# Recognising a crystallin domain: side-chain swaps in a nanobody

A surface that mixes aromatic rings, small hydroxyl groups and charges of both signs makes competing demands on a partner. The binder must cover hydrocarbon closely while replacing the hydrogen bonds that polar groups give up as they leave water. Such a site lies across the strands and loops of this target, a beta/gamma crystallin domain-containing protein from Actinoallomurus.

Target sequence: MISVSRKPIKCAGIIAGAATLFMSLFSGPAFAINDVDCVSSDFLQIWYHDGEHSYESLCFANSGTIFPWGHNTIRWIDKVSTGNNDVIIHDDNRTDVYISRWNIVTYPNRPMATNHLTIQ

Starting nanobody (VHH): EVQVVESGGGLVQPGGSLRLSCAASGFNFGSSWALLGWYRQAPGNQHERVAIIPSSGRTDYPDSVKGRFTISRDNAKNTGYLQMNSLKSEDTAVYYCAAFDLSSIMDDYWGQGTQVTVSS

Backbone model:
């Protein structure tokens, strides 16, 4: 049985202190990446699972870095559709995975574990 | 059952034009989940995306064909098109239509391909 546990819309904030260390103080954008309803092929769309469940996909819009499941939660990626977004999937134990816009990639036999992603 | 079938390939001289068609059955190009793409593969190379049209209608092209190729669709005929102008010898490849239904992880549909040859 596949169970779904996600909210349809949420805001992800970036802690300002970290941004001042890495971003220009003059014009650094607030990272406004957020999950959105999966209603357009323009959005970044991620299909994923954990050890017990495969979940409905999540969709994201706007540039920035997001921890969709919290900082301490790892998920395995099954498929990515980048839509109109250039994307980095961050695997803490491996080199980051870069996927340019308008690509659809499936990971049937390759473990790609992540807790965060970036729309550039 | 979904099928996609390409047509319109052939032999053309450099500088010439071709229009490829992608006829679909069992797939609704008007769906907000729909994404239609044209891809090509030359011998010895991996496939390359040459055009995409998402449900928003906001088309995208790689630099190699931008300004020369135009993707479109006719939702009433359930048919996609690739207009290829100013053809060059490096455009020689098998061209594939792909239809993606992003409401499901499994719904990627590929045609069998149509040969385009650009040669004097």
């Amino acid at each position: 049985m596949i169970s779904v546990s996600r909210k349809p819309i949420k805001c992800a904030g970036i802690i300002a202190g970290a941004a001042t260390l890495f971003m220009s103080l003059f014009s650094g954008p607030a990272f406004a990446i957020n999950d959105v309803d999966c209603v357009s092929s323009d959005f970044l769309q991620i299909w994923y699972h954990d050890g017990e469940h495969s979940y409905e996909s999540l969709c994201f819009a706007n540039s920035g870095t997001i921890f969709p499941w919290g900082h301490n939660t790892i998920r395995w990626i099954d498929k990515v559709s980048t839509g109109n977004n250039d994307v980095i999937i961050h695997d803490d134990n491996r080199t980051d995975v870069y996927i340019s816009r308008w690509n659809i990639v499936t990971y049937p036999n390759r473990p790609m574990a992540t807790n965060h992603l970036t729309i550039q | 059952e979904v099928q996609v079938v390409e047509s319109g390939g052939g032999l053309v001289q450099p500088g010439g034009s071709l229009r490829l068609s992608c006829a679909a059955s069992g797939f609704n190009f008007g769906s907000s989940w729909a994404l239609l793409g044209w891809y090509r593969q030359a011998p010895g190379n991996q496939h390359e995306r040459v055009a995409i049209i998402p449900s928003s209608g906001r088309t995208d092209y790689p630099d190699s064909v931008k300004g020369r190729f135009t993707i479109s669709r006719d939702n009433a005929k359930n048919t996609g098109y690739l207009q290829m102008n100013s053809l060059k010898s490096e455009d020689t490849a098998v061209y594939y239509c792909a239809a993606f239904d992003l409401s499901s992880i499994m719904d990627d549909y590929w045609g069998q391909g149509t040969q385009v040859t650009v040669s004097s």

All structures and binding outcomes here come from computation, not from experiment. Numbering is sequential along each chain and follows no antibody scheme.

In the starting model, the nanobody's Leu35, Arg49, Ile52, Pro54 and Asp60 gather around target Trp102. Its CDR1 and CDR2 loops make polar contacts with target Ser41 and Asp42, while CDR3 lies against strands bearing target Gln45, Trp47, Lys79, Ser81 and Ile104.

The variants form a ranked series. Every swap is in the nanobody, and each step is compared with the template, the best design so far.

## Step 1: p.Leu102Asn

With asparagine replacing Leu102 in CDR3, the nanobody is less likely to bind, by the model. The leucine rests against target Ser41, Trp47 and Ser81, and its backbone hydrogen-bonds to target Gln45. The variant cannot be placed reliably, so its contacts are unknown, but a polar amide is plausibly a poor substitute for hydrocarbon beside an indole ring. The starting design remains the template.

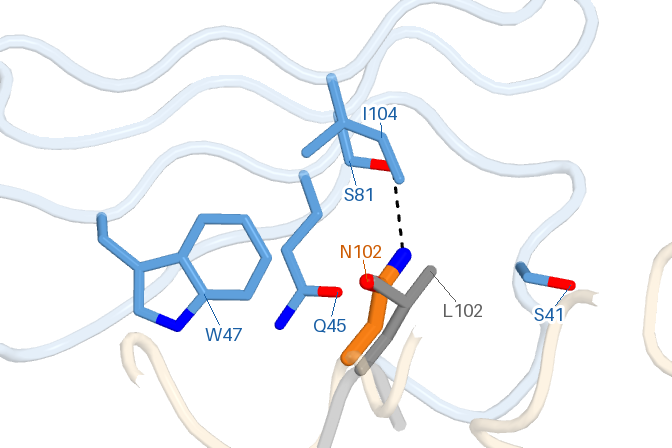
The p.Leu102Asn swap, with the old side chain in gray, the new in orange, and target Ser41, Gln45, Trp47, Ser81 and Ile104 in blue. These views use one predicted model apiece and draw its polar contacts as dashes; the discussion ignores those that don't recur across predictions.

## Step 2: p.Pro54Val

Changing Pro54 in CDR2 to valine lowers predicted affinity. Proline sits against target Trp102, whereas the valine variant yields no dependable pose. Both residues are nonpolar, which suggests a problem of shape: a branched side chain may fit badly where the compact ring lies. Proline stays.

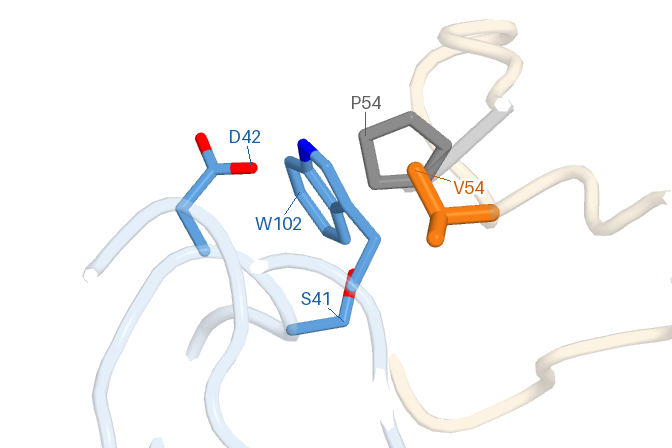
The p.Pro54Val swap beside target Ser41, Asp42 and Trp102.

## Step 3: p.Leu35Val and p.Leu102Ile

Valine at CDR1 position 35, together with isoleucine at CDR3 position 102, is expected to hurt. In the template, Leu35 touches target Ser41 and Trp102, and Leu102 meets target Ser41, Trp47 and Ser81. No trustworthy arrangement emerges for the variant. Both swaps move the branch point toward the backbone and could disturb packing, but their effects cannot be separated. Neither is kept.

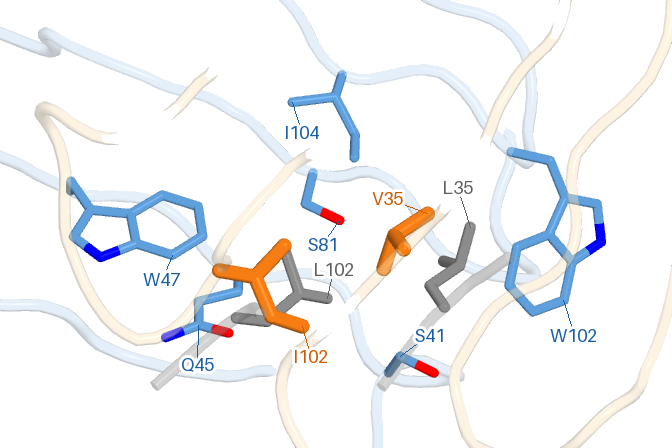
The p.Leu35Val and p.Leu102Ile swaps among target Ser41, Gln45, Trp47, Ser81, Trp102 and Ile104.

## Step 4: p.Trp33Asn

When asparagine replaces Trp33 in CDR1, the modelled interface improves. For all its size, the tryptophan only grazes target Cys38, whereas asparagine hydrogen-bonds to that residue's backbone. A short amide seems better matched to an accessible peptide group than a large ring with little to rest on.

Elsewhere, nanobody Ser55 gains a hydrogen bond to the backbone of target Ser41, and nanobody Arg49 loses its bond to the backbone of target Arg101. Asn33 enters the template.

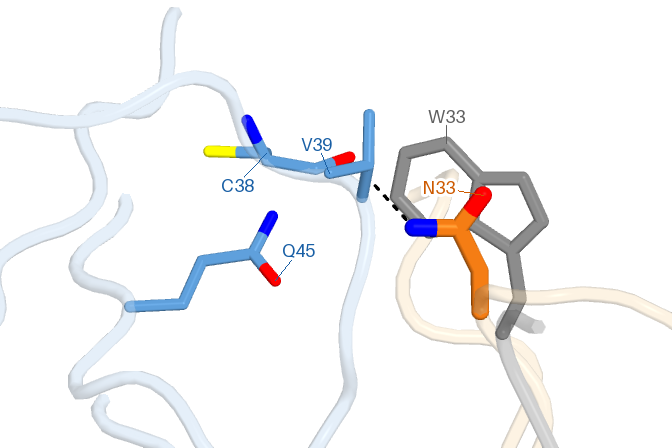
The p.Trp33Asn swap near target Cys38, Val39 and Gln45.

## Step 5: p.Ser32His

Histidine in place of Ser32, also in CDR1, leaves predicted affinity about level. The serine only skims target Val39, Ser40 and Ser41. Histidine settles against Val39 and shares a main-chain hydrogen bond with Ser41, while nanobody Arg49 gains a bond to target Asn103. The contacts do not explain why these additions bring no advantage. The template keeps serine.

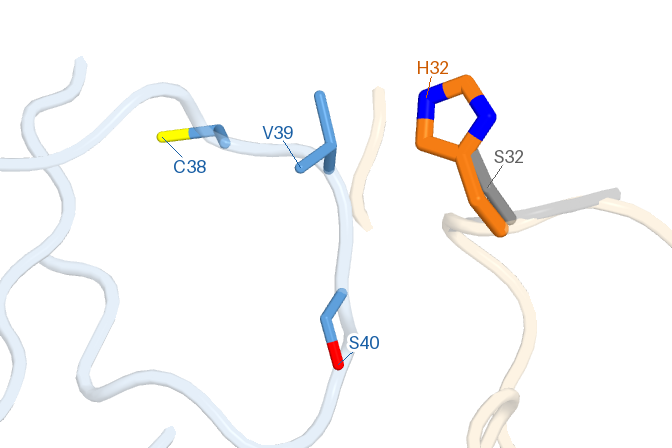
The p.Ser32His swap alongside target Cys38, Val39 and Ser40.

## Step 6: p.Met106Phe

Exchanging Met106 in CDR3 for phenylalanine makes the nanobody more likely to bind, by the model. Methionine has no persistent contact with the target, but the phenyl ring lies against target Tyr55. A rigid aromatic group probably covers the tyrosine better than a flexible chain can. Phe106 is carried forward, although nanobody Ser55 loses its bond to the backbone of target Ser41.

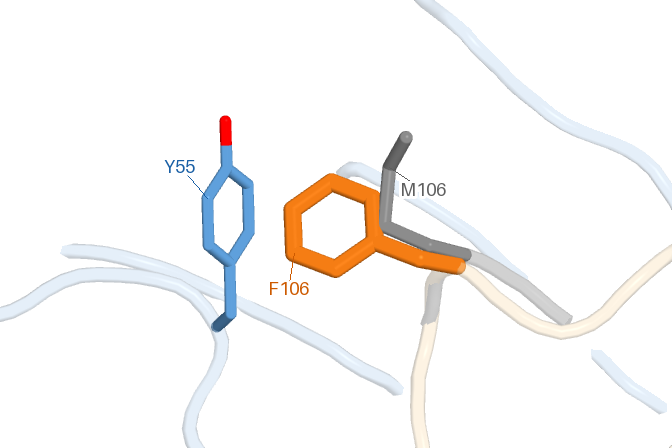
The p.Met106Phe swap with target Tyr55.

## Step 7: p.Asp108Gln

The modelled interface deteriorates when Asp108 in CDR3 becomes glutamine. Aspartate forms a salt bridge with target Lys79, and glutamine reaches the same lysine through a hydrogen bond. Since the partner is unchanged, the loss of charge attraction is the likely cause. Aspartate is retained.

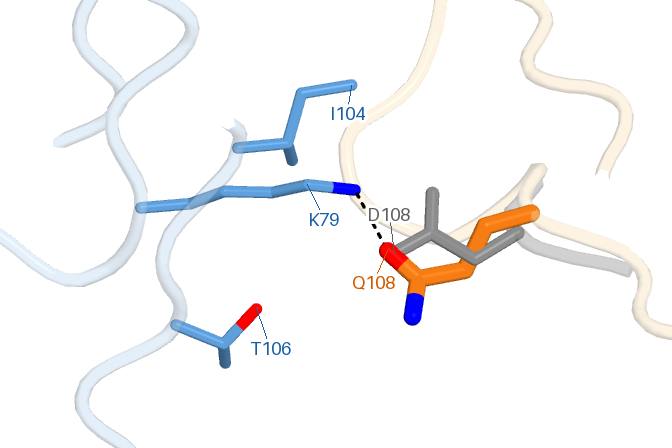
The p.Asp108Gln swap near target Lys79, Ile104 and Thr106.

## Step 8: p.Pro54Ser and p.Phe100Tyr

With serine at CDR2 position 54 and tyrosine at CDR3 position 100, predicted affinity is higher. Serine preserves proline's contact with target Trp102 and adds a hydrogen bond to target Asp42, a natural pairing of hydroxyl and carboxylate. Tyrosine leans on target Ile104, as phenylalanine does.

Nanobody Ser55 also regains its bond to the backbone of target Ser41, and nanobody Arg58 now lies against target Asn84 and Trp102. The new contacts cluster in CDR2, but neither swap is tested alone, so the credit belongs to the pair. Both join the template.

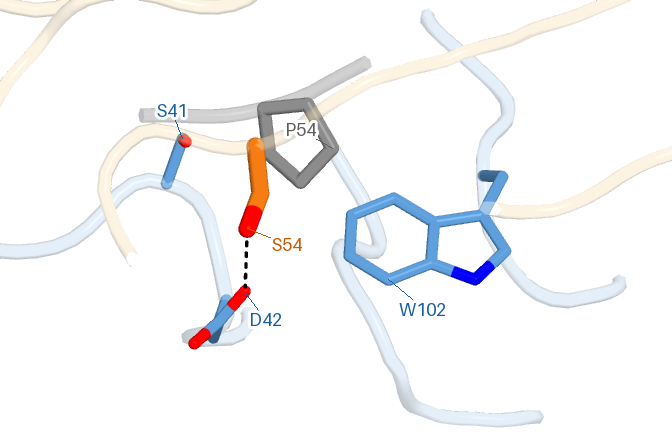
The p.Pro54Ser swap beside target Ser41, Asp42 and Trp102.

## Step 9: p.Ser54Tyr

Tyrosine at CDR2 position 54 is expected to hurt severely. The template's serine engages both Asp42 and Trp102 of the target, and the variant has no convincing pose. Tyrosine also offers a hydroxyl, but carries it on a large ring for which there is probably no room. The swap is dropped.

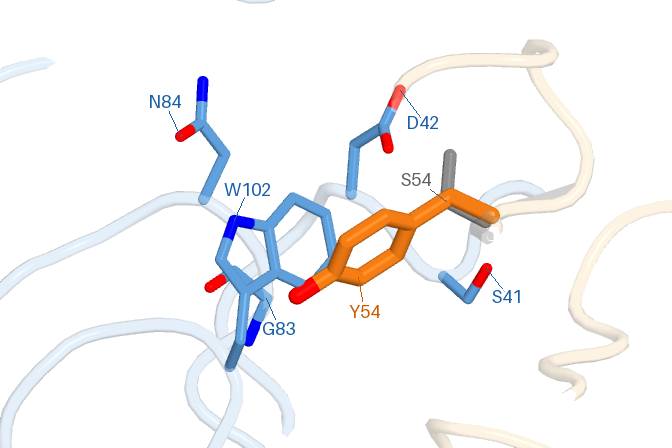
The p.Ser54Tyr variant laid onto the template's pose, with target Ser41, Asp42, Gly83, Asn84 and Trp102.

## Step 10: p.Leu102Asn

On the current template, asparagine at CDR3 position 102 gives much lower predicted affinity. It keeps the backbone bond to target Gln45 and the contact with target Trp47. However, leucine's packing against target Ser41 and Ser81 gives way to a hydrogen bond with Ser81.

Nanobody Ala34 also loses its backbone bond to target Ser41, while nanobody Asn33 gains contact with target Val39 and Ser40, and nanobody Ser55 bonds to that same Ser40. These additions apparently cannot repay the loss of a fitted nonpolar group and the cost of stripping water from an amide. Leucine stays.

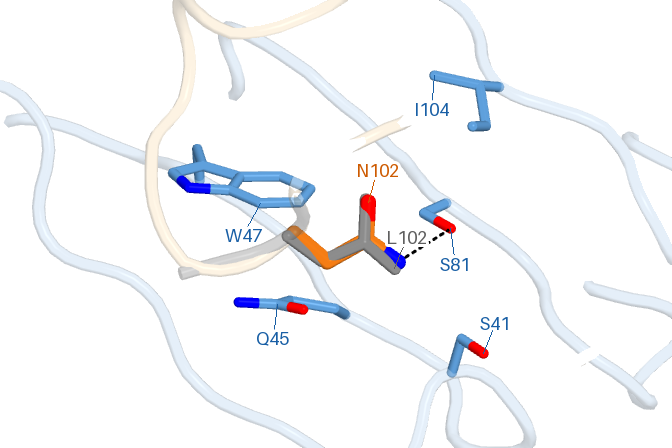
The p.Leu102Asn swap among target Ser41, Gln45, Trp47, Ser81 and Ile104.

## Step 11: p.Ser54Lys

A lysine replacing Ser54 in CDR2 leaves the nanobody far less likely to bind, by the model. Serine's contacts with target Asp42 and Trp102 have no counterpart to inspect, because the variant's placement is uncertain. Lysine could in principle pair with the aspartate, but this result, like those for valine and tyrosine, suggests that space is limiting. The template is unchanged.

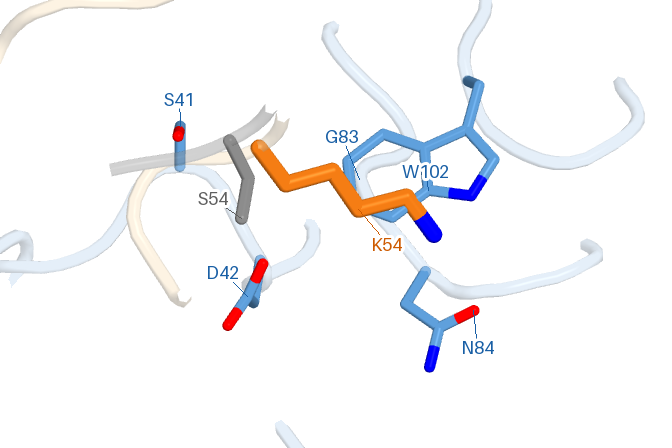
The p.Ser54Lys variant superimposed on the template's pose, with target Ser41, Asp42, Gly83, Asn84 and Trp102.

## Step 12: p.Tyr100Trp

Enlarging Tyr100 in CDR3 to tryptophan is expected neither to help nor to hurt. Either ring rests on target Ile104, and the larger one finds no further partner. Tyrosine may already cover what this patch offers, and it remains in place.

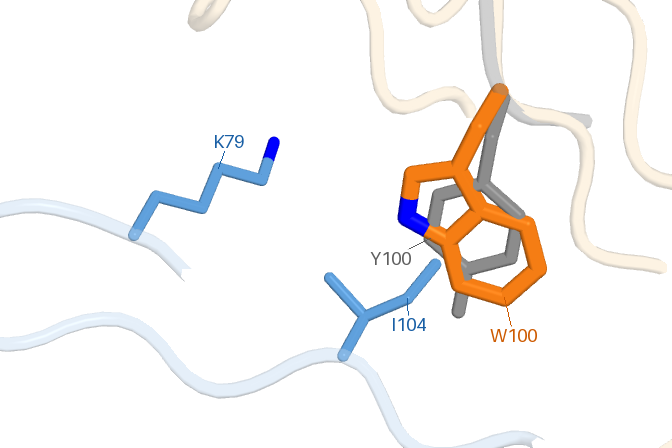
The p.Tyr100Trp swap near target Lys79 and Ile104.

## Step 13: p.Arg58Thr

The modelled interface holds roughly steady with threonine in place of Arg58 in CDR2. In this template, arginine lies along target Asn84 and Trp102. Threonine keeps the tryptophan contact, gives up the asparagine and hydrogen-bonds to target Asp42. Gain and loss may cancel, and the swap is not adopted.

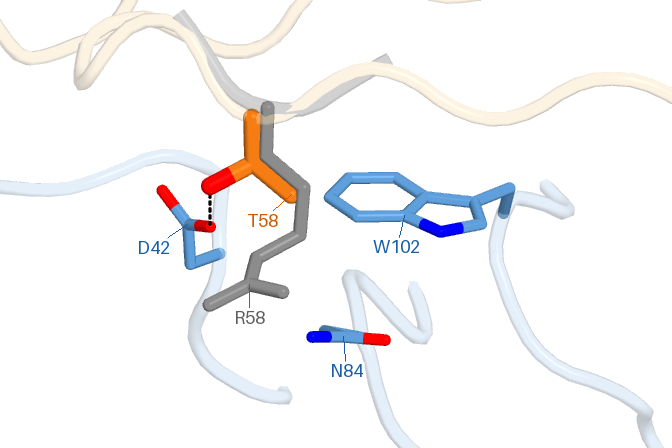
The p.Arg58Thr swap with target Asp42, Asn84 and Trp102.

## Step 14: p.Leu102Met and p.Ser104Lys

Methionine at position 102 and lysine at position 104, both in CDR3, together lower predicted affinity. Methionine retains the contact with target Ser41 and the backbone bond to target Gln45, but lacks leucine's packing against target Trp47 and Ser81. Lysine, like the serine it replaces, only brushes target Trp47, and it also grazes target Lys79. Nanobody Ser55 gains a bond to target Ser40.

The lost packing is a plausible cause, though a positive charge near the target's lysine could contribute. Neither swap is carried forward.

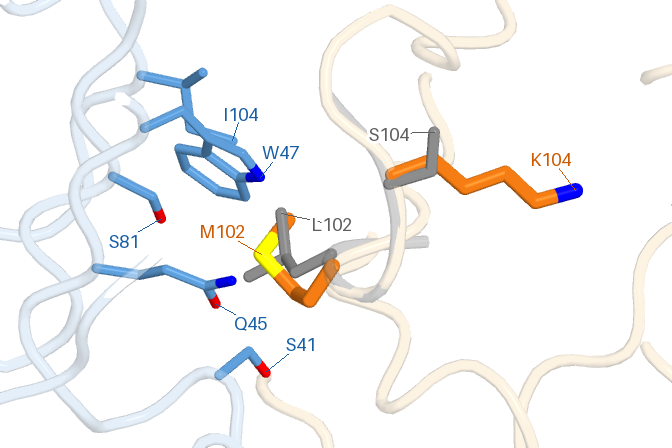
The p.Leu102Met and p.Ser104Lys swaps among target Ser41, Gln45, Trp47, Ser81 and Ile104.

## Step 15: p.Leu102Tyr

When tyrosine replaces Leu102 in CDR3, the modelled interface deteriorates sharply. Leucine fits among target Ser41, Trp47 and Ser81, whereas the variant finds no reliable binding arrangement. Taken with the other swaps here, this suggests a site selective for shape as well as nonpolar character, ill suited to a long, rigid phenol. The template keeps leucine.

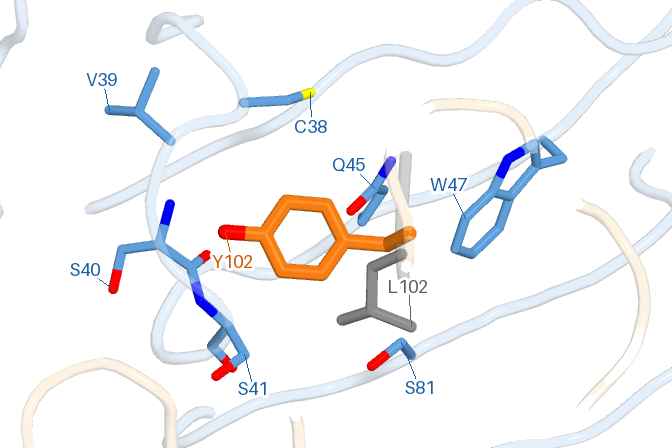
The p.Leu102Tyr variant laid onto the template's pose, with target residues including Ser41, Gln45, Trp47 and Ser81.

## Step 16: p.Arg58Ser

Shortening Arg58 in CDR2 to serine leaves the nanobody about as likely to bind, by the model. Like threonine, serine touches target Trp102 and trades the contact with target Asn84 for a hydrogen bond to target Asp42. Neither length nor positive charge appears essential here. Arginine nevertheless stays in the template.

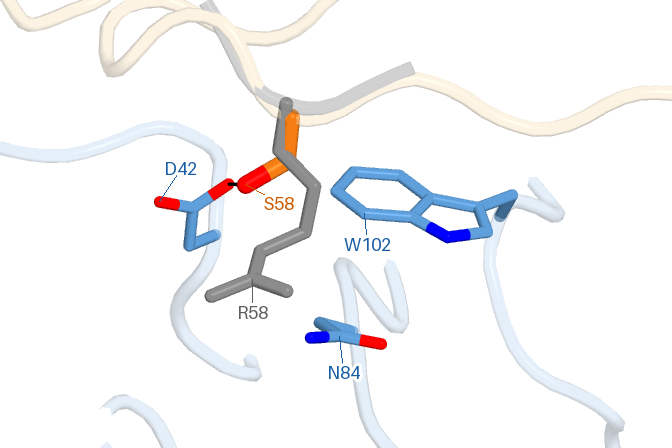
The p.Arg58Ser swap beside target Asp42, Asn84 and Trp102.

## Step 17: p.Asp60Met

Replacing Asp60 in CDR2 with methionine is expected to hurt. Both side chains lie against target Trp102, so the contacts leave the difference unexplained. A more hydrophobic neighbour for an aromatic ring is no guarantee of improvement, and aspartate is kept.

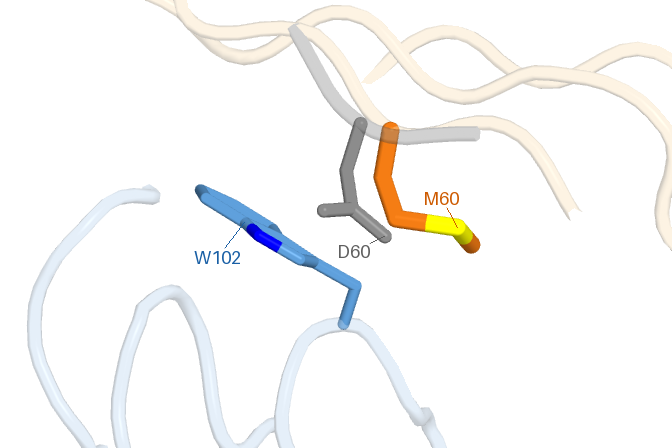
The p.Asp60Met swap with target Trp102.

## Step 18: p.Ser56Thr

Predicted affinity is essentially unchanged when Ser56 in CDR2 becomes threonine. Both hydrogen-bond to target Asp42, and threonine also presses against it. An extra methyl group probably earns little beside a charged residue. Serine is retained.

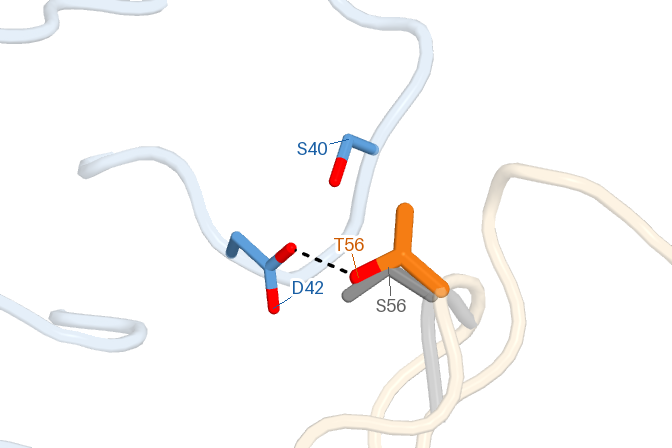
The p.Ser56Thr swap near target Ser40 and Asp42.

## The design with p.Trp33Asn, p.Pro54Ser, p.Phe100Tyr and p.Met106Phe

The template set at step 8 is the best of the series. By the model, it is far more likely to bind than the starting nanobody, although confidence in its predicted interface is only moderate.

Final nanobody: EVQVVESGGGLVQPGGSLRLSCAASGFNFGSSNALLGWYRQAPGNQHERVAIISSSGRTDYPDSVKGRFTISRDNAKNTGYLQMNSLKSEDTAVYYCAAYDLSSIFDDYWGQGTQVTVSS

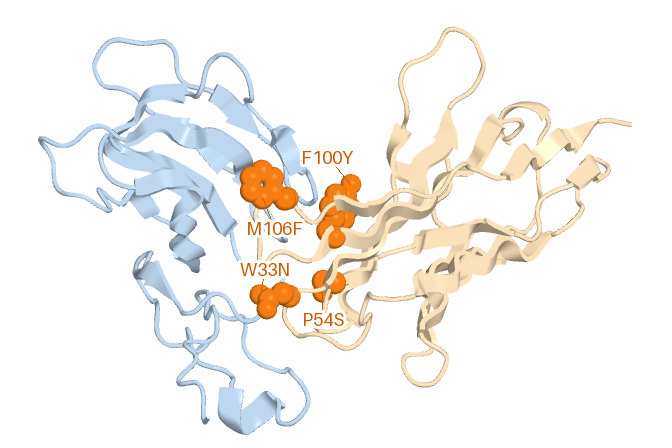
The whole final complex, with the target in pale blue, the nanobody in pale orange and the side chains that differ from the start as orange spheres.

## What this target asks of a binder

Along the target's strands, the predictions favor closely fitted nonpolar groups from CDR3. These are Leu102 against target Trp47 and Ser81, Ile105 against target Trp47, Tyr55 and Lys79, and a phenyl ring at position 106 against target Tyr55. They also favor a negative charge at nanobody position 108, opposite target Lys79. At nanobody position 100, tyrosine and tryptophan serve about equally against target Ile104.

At the target's loops, small polar side chains are favored. Nanobody Asn33 bonds to the backbone of target Cys38, nanobody Ser55 to target Ser41, and hydroxyls at nanobody positions 54 and 56 to target Asp42. Target Trp102 is surrounded by nanobody Leu35, Arg49, Ile52, Ser54, Arg58 and Asp60. Nanobody positions 32, 56 and 58 tolerate the alternatives tried, while the roles of positions 49, 52, 55 and 105 rest on modelled contacts alone.

The predictions argue against branched or bulky side chains at nanobody position 54, departures from leucine at 102, a neutral amide at 108 and methionine at 60. On this surface, they favor side chains that match their target neighbours in both size and polarity, and an added contact does not by itself make a better design.